The starting design was an antibody Fv modelled against a bacterial DUF1493 family protein.

Target: MDIDATVHGLIEKHFWKMDNDTSLSDGDHVVLPEDMNSFLNDYSESLNVYIESFNFRRYFPNTGIWVLPNAILPEYLKTDHHKPEPLTVQMFIESAKAGRWLYD

Starting design: VH: EVQLLESGGGVVQPGGSLRLSCAASGFTFSDYAMNWVRQAPGRGLEWVSAIRAVYDKTYYADSVKGRFTISRDNSKNTLYLQMNSLRAEDTAVYYCAKDNPFFTYYYGLSPMDYWGQGTLVTVSS VL: DIVMTQSPLSLPVTPGEPASISCRSSQSVRNFFMPDTADWYLQKPGQSPQLLIYLNFIRASGVPDRFSGSGSGTDFTLKISRVEAEDVGVYYCMQKLNLKATFGQGTRLEIK

This is the structural model for those sequences.
Amino acid sequence: MDIDATVHGLIEKHFWKMDNDTSLSDGDHVVLPEDMNSFLNDYSESLNVYIESFNFRRYFPNTGIWVLPNAILPEYLKTDHHKPEPLTVQMFIESAKAGRWLYD
Amino acid sequence: EVQLLESGGGVVQPGGSLRLSCAASGFTFSDYAMNWVRQAPGRGLEWVSAIRAVYDKTYYADSVKGRFTISRDNSKNTLYLQMNSLRAEDTAVYYCAKDNPFFTYYYGLSPMDYWGQGTLVTVSS
Amino acid sequence: DIVMTQSPLSLPVTPGEPASISCRSSQSVRNFFMPDTADWYLQKPGQSPQLLIYLNFIRASGVPDRFSGSGSGTDFTLKISRVEAEDVGVYYCMQKLNLKATFGQGTRLEIK
């Protein structure tokens, strides 16, 4: 199995053509959360990659709800205060070679 | 003041075609996802289709997939629904509705917050 | 497709009394960033639908605080603490978490 080619094929299927060092979470190629969810499911199934440790909010911090304070919001709606960490195509290639998500 | 005005409804025979339009004003149309929702007379709401602002990605209810095509013209602030192979069960008032920019829940964004007044499509022989 | 099932379908209420409407999705569509979630719409007689509650419990702008919503798994609830005459209409739950929107069949609230 050509892992590099398969990962790039999935990236083009769900998004557009990207280089190995292109980030999906910051820079000029930021993707939408719902599309990322579809990609992650396809990636895990197609390449048999264990992604249970994938931390979505590390790369796509929640900007919060302006009408309510964080203290009364459930965790999945609370505002994150960190910057997006880079999430590159290379990271998906390396994790697929290992059979599990490497960047926890 | 967000305003949405549907037009293009009318009476058509089964198997026929119609094109609906939704004229938008009061917001930057190109920034927002848009929906079509229909309501048969005396019946409940049924979502029909959506188009996202980003990449013009489209989504369809199974009942209309392959027969209806949603589109938009950002230069005219207009949403369209091309309806082909019309059936009696497509008879309904058709609403357009403005969604959030990403058609998503993730950032705490509200869904269909502004609706038009609707246009009636009647499919009968 | 997801089916959203509402109960009851008809809800006669005496003014000043509470009302509760239930909604259940046929299957979970939770994902990496959201649990199952519902929105609520009200269609008053002769009007277009209006957003009432989104993300289970967030009131839309201008919606009185007598309206509240909650969700647990695939079960969702809209409550009105004291029904007023202006609350008459058909209430719909809706979910679009799987990028296809699905409405419940509607609950008609009427004054006894």
């Amino acid at each position: 199995m050509d892992i590099d080619a398969t990962v790039h094929g999935l990236i083009e299927k769900h998004f557009w053509k990207m280089d190995n060092d292109t980030s999906l979470s910051d820079g000029d190629h930021v993707v939408l959360p719902e599309d990322m969810n579809s990609f992650l499911n396809d990636y895990s199934e197609s390449l048999n990659v264990y992604i249970e440790s994938f931390n979505f909010r590390r790369y796509f911090p929640n900007t919060g709800i302006w009408v309510l304070p964080n203290a009364i919001l459930p965790e999945y709606l609370k505002t994150d205060h960190h910057k997006p960490e880079p999430l590159t195509v290379q990271m998906f290639i390396e994790s697929a070679k290992a059979g599990r998500w490497l960047y926890d | 003041e967000v305003q949405l005005l549907e037009s293009g409804g009318g009476v058509v025979q089964p198997g026929g075609s119609l094109r609906l339009s939704c004229a938008a004003s009061g917001f930057t149309f190109s920034d927002y996802a848009m929906n079509w929702v229909r309501q048969a007379p005396g019946r409940g709401l049924e979502w029909v289709s959506a188009i996202r602002a980003v990449y013009d990605k489209t989504y369809y209810a199974d009942s209309v997939k392959g027969r209806f095509t949603i589109s938009r013209d950002n230069s005219k602030n207009t949403l369209y629904l091309q309806m082909n192979s019309l059936r009696a069960e497509d008879t309904a008032v058709y609403y357009c509705a403005k969604d959030n920019p990403f058609f998503t829940y993730y950032y705490g964004l509200s869904p269909m917050d502004y609706w038009g007044q609707g246009t009636l499509v009647t499919v009968s022989s | 497709d997801i089916v959203m099932t509402q109960s009851p379908l008809s809800l006669p209420v005496t003014p000043g009394e509470p009302a509760s409407i239930s909604c259940r999705s046929s299957q979970s569509v939770r994902n990496f960033f959201m649990p199952d979630t519902a929105d609520w719409y009200l269609q008053k007689p002769g009007q277009s639908p209006q957003l009432l509650i989104y993300l289970n419990f967030i009131r839309a702008s201008g919606v009185p605080d007598r309206f509240s919503g909650s969700g647990s798994g695939t079960d969702f609830t809209l409550k009105i603490s004291r029904v007023e005459a202006e609350d008459v209409g058909v209430y719909y739950c809706m979910q679009k978490l799987n990028l296809k929107a699905t409405f419940g069949q509607g609950t008609r609230l009427e004054i006894k």

Numbering is sequential along each chain. In CDR-H2, heavy Arg52 and Lys57 formed salt bridges with target Asp35, and heavy Tyr55 lay against target Trp16. In CDR-L1, light Phe32 and Phe33 covered a helical surface including target Pro33, Leu40 and Phe56. Light Met34 and Pro35 met target Tyr76, beside CDR-L2 contacts with target Pro74 and Leu77. All structures and binding outcomes here were computed, not measured.

With heavy Y55F and light P35G, predicted binding became far worse. No reliable pose emerged. Removing the tyrosine hydroxyl near target Trp16 or the rigid proline against target Tyr76 could have been responsible.

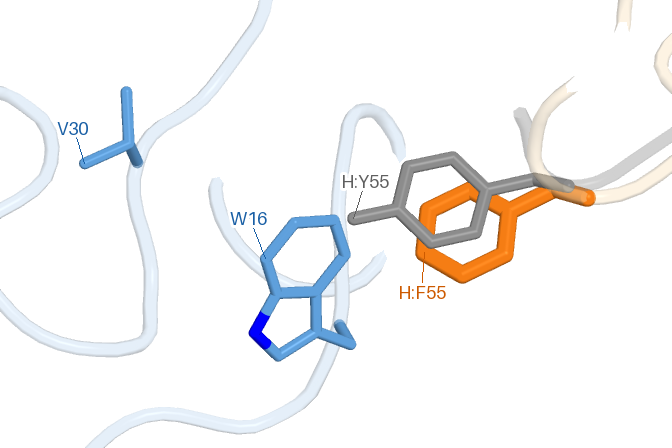
Heavy Y55F overlaid on the earlier pose near target Trp16 and Val30, with the old side chain gray, the new orange and the target blue. Each close-up shows one of several predicted models, with close polar atoms joined by dashes; the text counts only contacts that most of the models share.

Light F33H was evaluated and greatly helped predicted binding. Histidine kept the contact with target Phe56 but left Pro33 and Glu34, while light Arg30 and Asn31 gained polar contacts. A smaller, polar ring may have let the loop settle better. This design became the parent sequence.

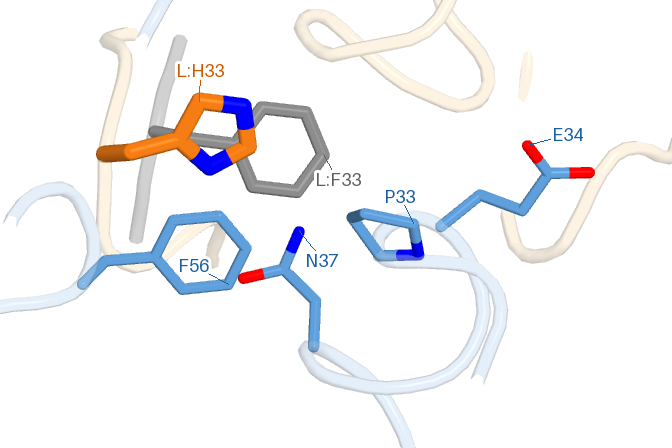
Light F33H with target Pro33, Glu34, Asn37 and Phe56.

Once heavy S110G, light T37L and light L99R were introduced, binding was expected to increase. Light Leu99 had packed against target Glu34; arginine added a salt bridge to Asp35 and a hydrogen bond to Ser38, although heavy Arg52 lost its own bridge. Light Leu37 newly reached target Tyr76, while heavy position 110 still lacked steady contact. Credit could not be divided, and all three edits were carried forward.

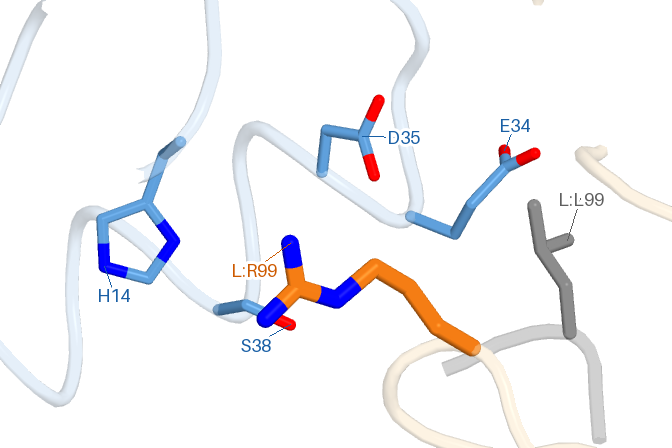
Light L99R with target His14, Glu34, Asp35 and Ser38.

Heavy F102L, Y105D and Y106R left the modelled hold looser than that of the parent sequence. Heavy Asp105 gained hydrogen bonding to target Thr63, but heavy Leu102 lost the packing on target Val67, and heavy Arg106 lost that on target Phe60, Pro61 and Thr63. The edits were discarded.

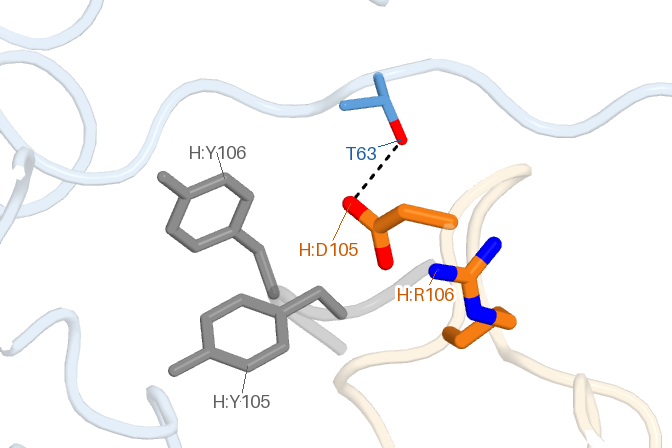
Heavy Y106R and Y105D near target Thr63, with the old binder overlaid on the new pose.

For light I58F, predicted binding got worse. The side chain moved from target Leu68 to Leu77, and light Phe57 lost its packing on target Pro74 and Leu77. The larger ring probably displaced its neighbour, and isoleucine stayed.

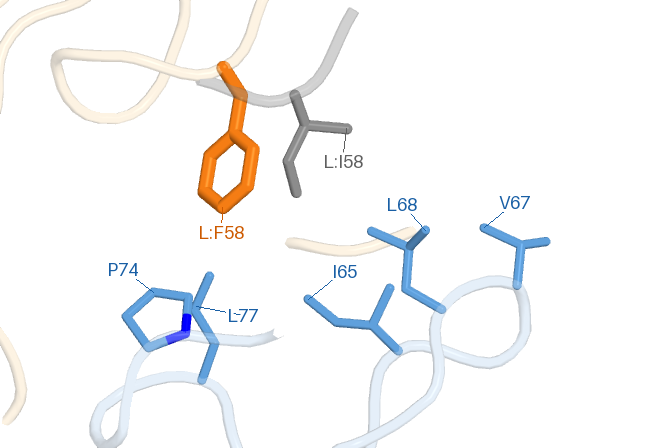
Light I58F with target Val67, Leu68, Pro74 and Leu77.

Testing heavy Y55R with light F57Y showed that the pair hurt predicted binding. Arginine preserved the tyrosine's hydrogen bond to the target Val30 backbone but not its packing on Trp16 and Leu32. Light Tyr57 left target Pro74 and Leu77 and only grazed Tyr76. Either loss could have mattered, and neither edit was kept.

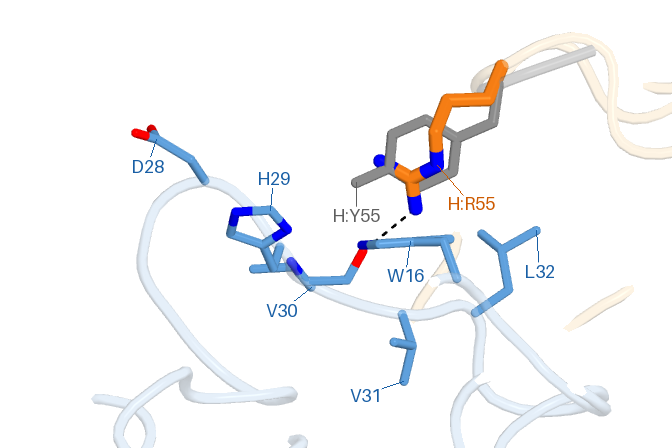
Heavy Y55R with target Trp16, Val30 and Leu32.

With heavy F102L, heavy Y106R and light M34L, binding was expected to rise above that of the parent sequence. The heavy edits again gave up their aromatic packing, although heavy Phe103 gained target Ile65. Light Leu34 kept target Tyr76 but not Leu77. The contacts did not explain the gain, but comparison with the earlier design implicated adding M34L, omitting Y105D, or both. All three edits were retained.

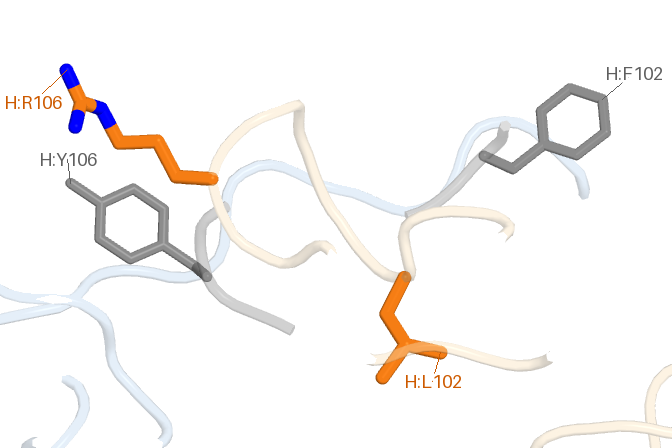
Heavy Y106R and F102L, with the old binder overlaid on the new pose and no target residue near enough to draw.

Light F57Y alone left the predicted hold looser. The ring still met target Pro74 but lost Leu77, suggesting that a hydroxyl suited this nonpolar patch poorly. Phenylalanine stayed.

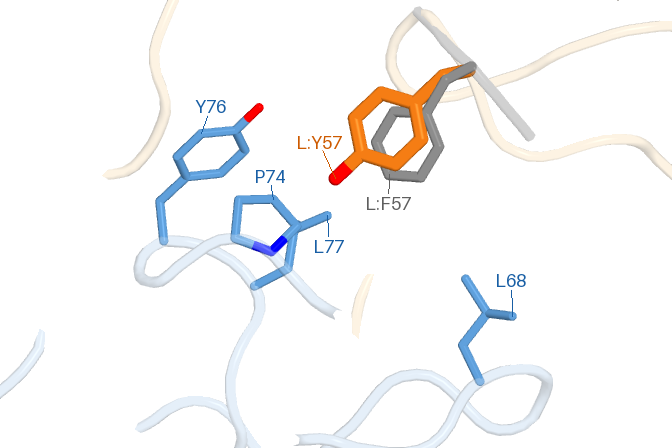
Light F57Y with target Leu68, Pro74, Tyr76 and Leu77.

When it came to heavy N100W, heavy F103S and light I58W, predicted binding got far worse. Heavy Trp100 reached target Trp66, where asparagine had made no steady contact, but heavy Ser103 lost target Ile65 and Leu77. Light Trp58 abandoned target Val67 and Leu68 and took over Pro74 and Leu77 from light Phe57, echoing I58F. None was kept.

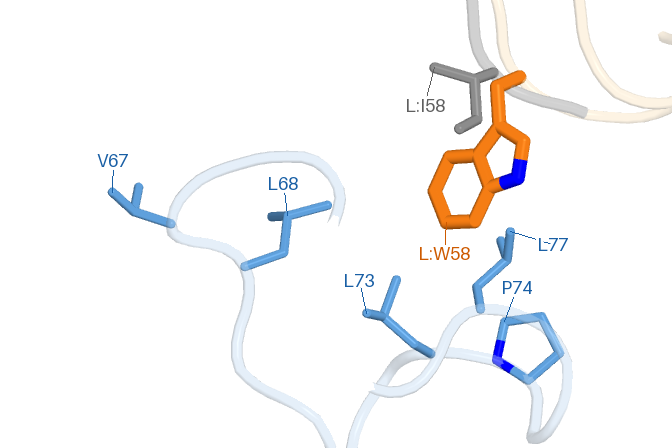
Light I58W with target Val67, Leu68, Pro74 and Leu77.

Heavy N100S, heavy Y107P and light R30K were evaluated together and hurt predicted binding. Lysine kept the backbone hydrogen bonds to target Asn37 and Asn41 but lost the salt bridge to Glu52, perhaps through shorter reach. Proline removed a faint contact with target Pro33 and Pro61, and heavy position 100 remained unengaged. The parent sequence stood.

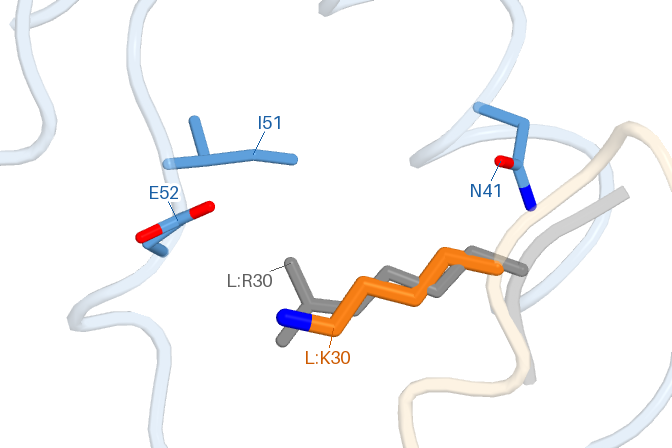
Light R30K with target Asn41, Ile51 and Glu52.

Once heavy Y55H, heavy Y107F and light P35Q were made, expected binding fell sharply, and the design was dropped. Without a dependable pose, new contacts could not be read. As in the first design, both heavy Tyr55 and light Pro35 had been replaced, so their roles remained entangled.

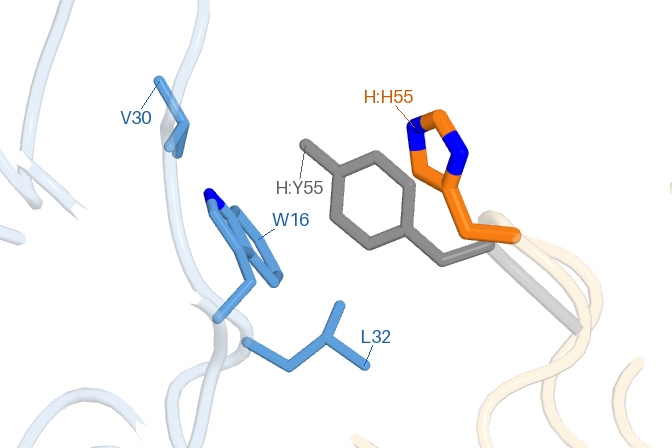
Heavy Y55H overlaid on the earlier pose near target Trp16, Val30 and Leu32.

Heavy F103L with light L55H left the modelled hold far looser. Heavy Leu103 merely brushed target Trp66, giving up Ile65 and Leu77. Light His55 traded packing on target Leu77 for packing and a hydrogen bond at Tyr76. Uncovering Leu77 from both sides was a plausible cost, and both edits were discarded.

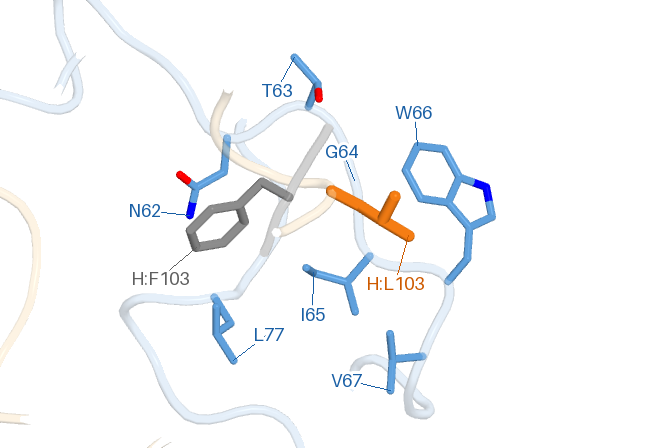
Heavy F103L with target Asn62, Gly64, Ile65, Trp66 and Leu77.

For heavy T104G and light R99G, predicted binding got better. Heavy position 104 lost its hydrogen bond to target Thr63, and light position 99 lost its polar bonds to target His14, Asp35 and Ser38. However, heavy Phe103 gained a backbone hydrogen bond to target Thr63, and heavy Tyr107 bonded to the backbone of target Phe60 and Pro61. The glycines may have freed CDR-H3 to seat more closely, and both entered the parent sequence.

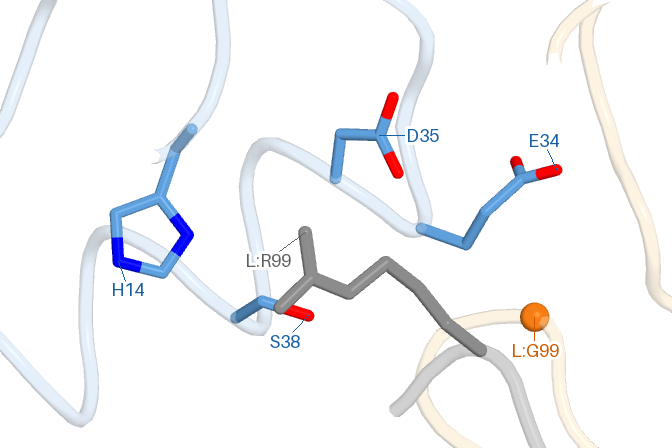
Light R99G with target His14, Glu34, Asp35 and Ser38.

Heavy F103N was tested alone and severely hurt predicted binding. The backbone hydrogen bond to target Thr63 survived, but packing on Asn62, Gly64, Ile65 and Leu77 vanished. Together with the serine and leucine designs, this suggested a need for the broad aromatic ring, which was retained.

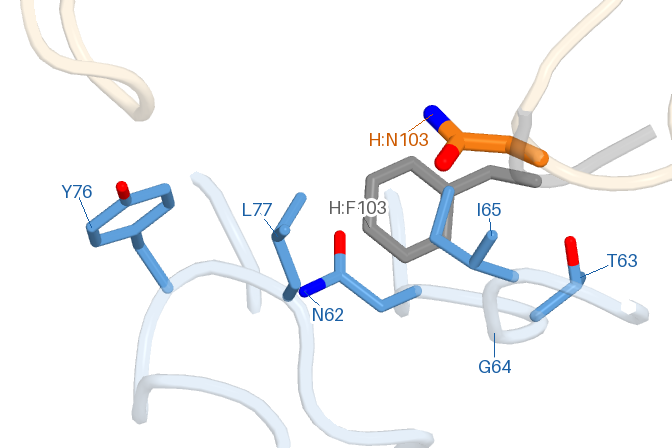
Heavy F103N with target Asn62, Thr63, Gly64, Ile65 and Leu77.

With heavy L102D and G108R, binding was expected to decrease relative to the parent sequence. Both positions only skimmed the target before and after, but heavy Phe103 lost packing on target Asn62 and Gly64. The added charges may have shifted the loop, and neither was kept.

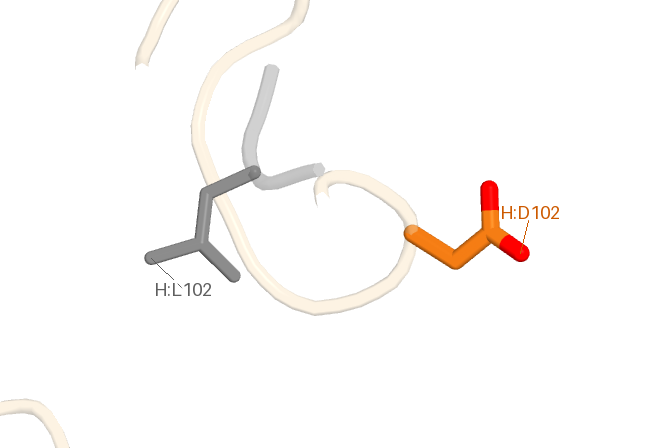
Heavy L102D, with the old binder overlaid on the new pose and no target residue near enough to draw.

The best design therefore carried heavy F102L, T104G, Y106R and S110G with light F33H, M34L, T37L and L99G. It had a confidently modelled interface and was predicted to bind far better than the start.

Best design: VH: EVQLLESGGGVVQPGGSLRLSCAASGFTFSDYAMNWVRQAPGRGLEWVSAIRAVYDKTYYADSVKGRFTISRDNSKNTLYLQMNSLRAEDTAVYYCAKDNPLFGYRYGLGPMDYWGQGTLVTVSS VL: DIVMTQSPLSLPVTPGEPASISCRSSQSVRNFHLPDLADWYLQKPGQSPQLLIYLNFIRASGVPDRFSGSGSGTDFTLKISRVEAEDVGVYYCMQKLNGKATFGQGTRLEIK

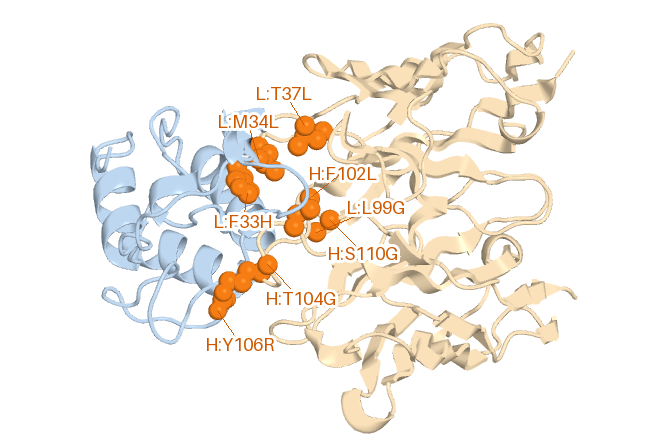
The final complex, with the target pale blue, the binder pale orange and side chains differing from the start as orange spheres.

The predictions favored nonpolar cover for target Ile65, Val67, Leu68, Pro74, Tyr76 and Leu77. Single edits supported phenylalanine at heavy 103 and light 57 and isoleucine at light 58, with light leucines 34, 37 and 55 and Pro35 completing the cover. Near target Phe56 and Asn62, histidine was preferred to phenylalanine at light 33, beside the packing of light Phe32.

In the best model, heavy Arg52, Lys57 and Tyr59 met target Glu34 and Asp35, and light Arg30 met target Glu52. Heavy Tyr55 and Tyr107 combined ring packing with hydrogen bonds to the target backbone, while glycines at heavy 104 and light 99 were favored as a pair.

The predictions argued against smaller side chains at heavy 103, a hydroxyl at light 57, aromatic bulk at light 58, and replacing heavy Tyr55 and light Pro35 together.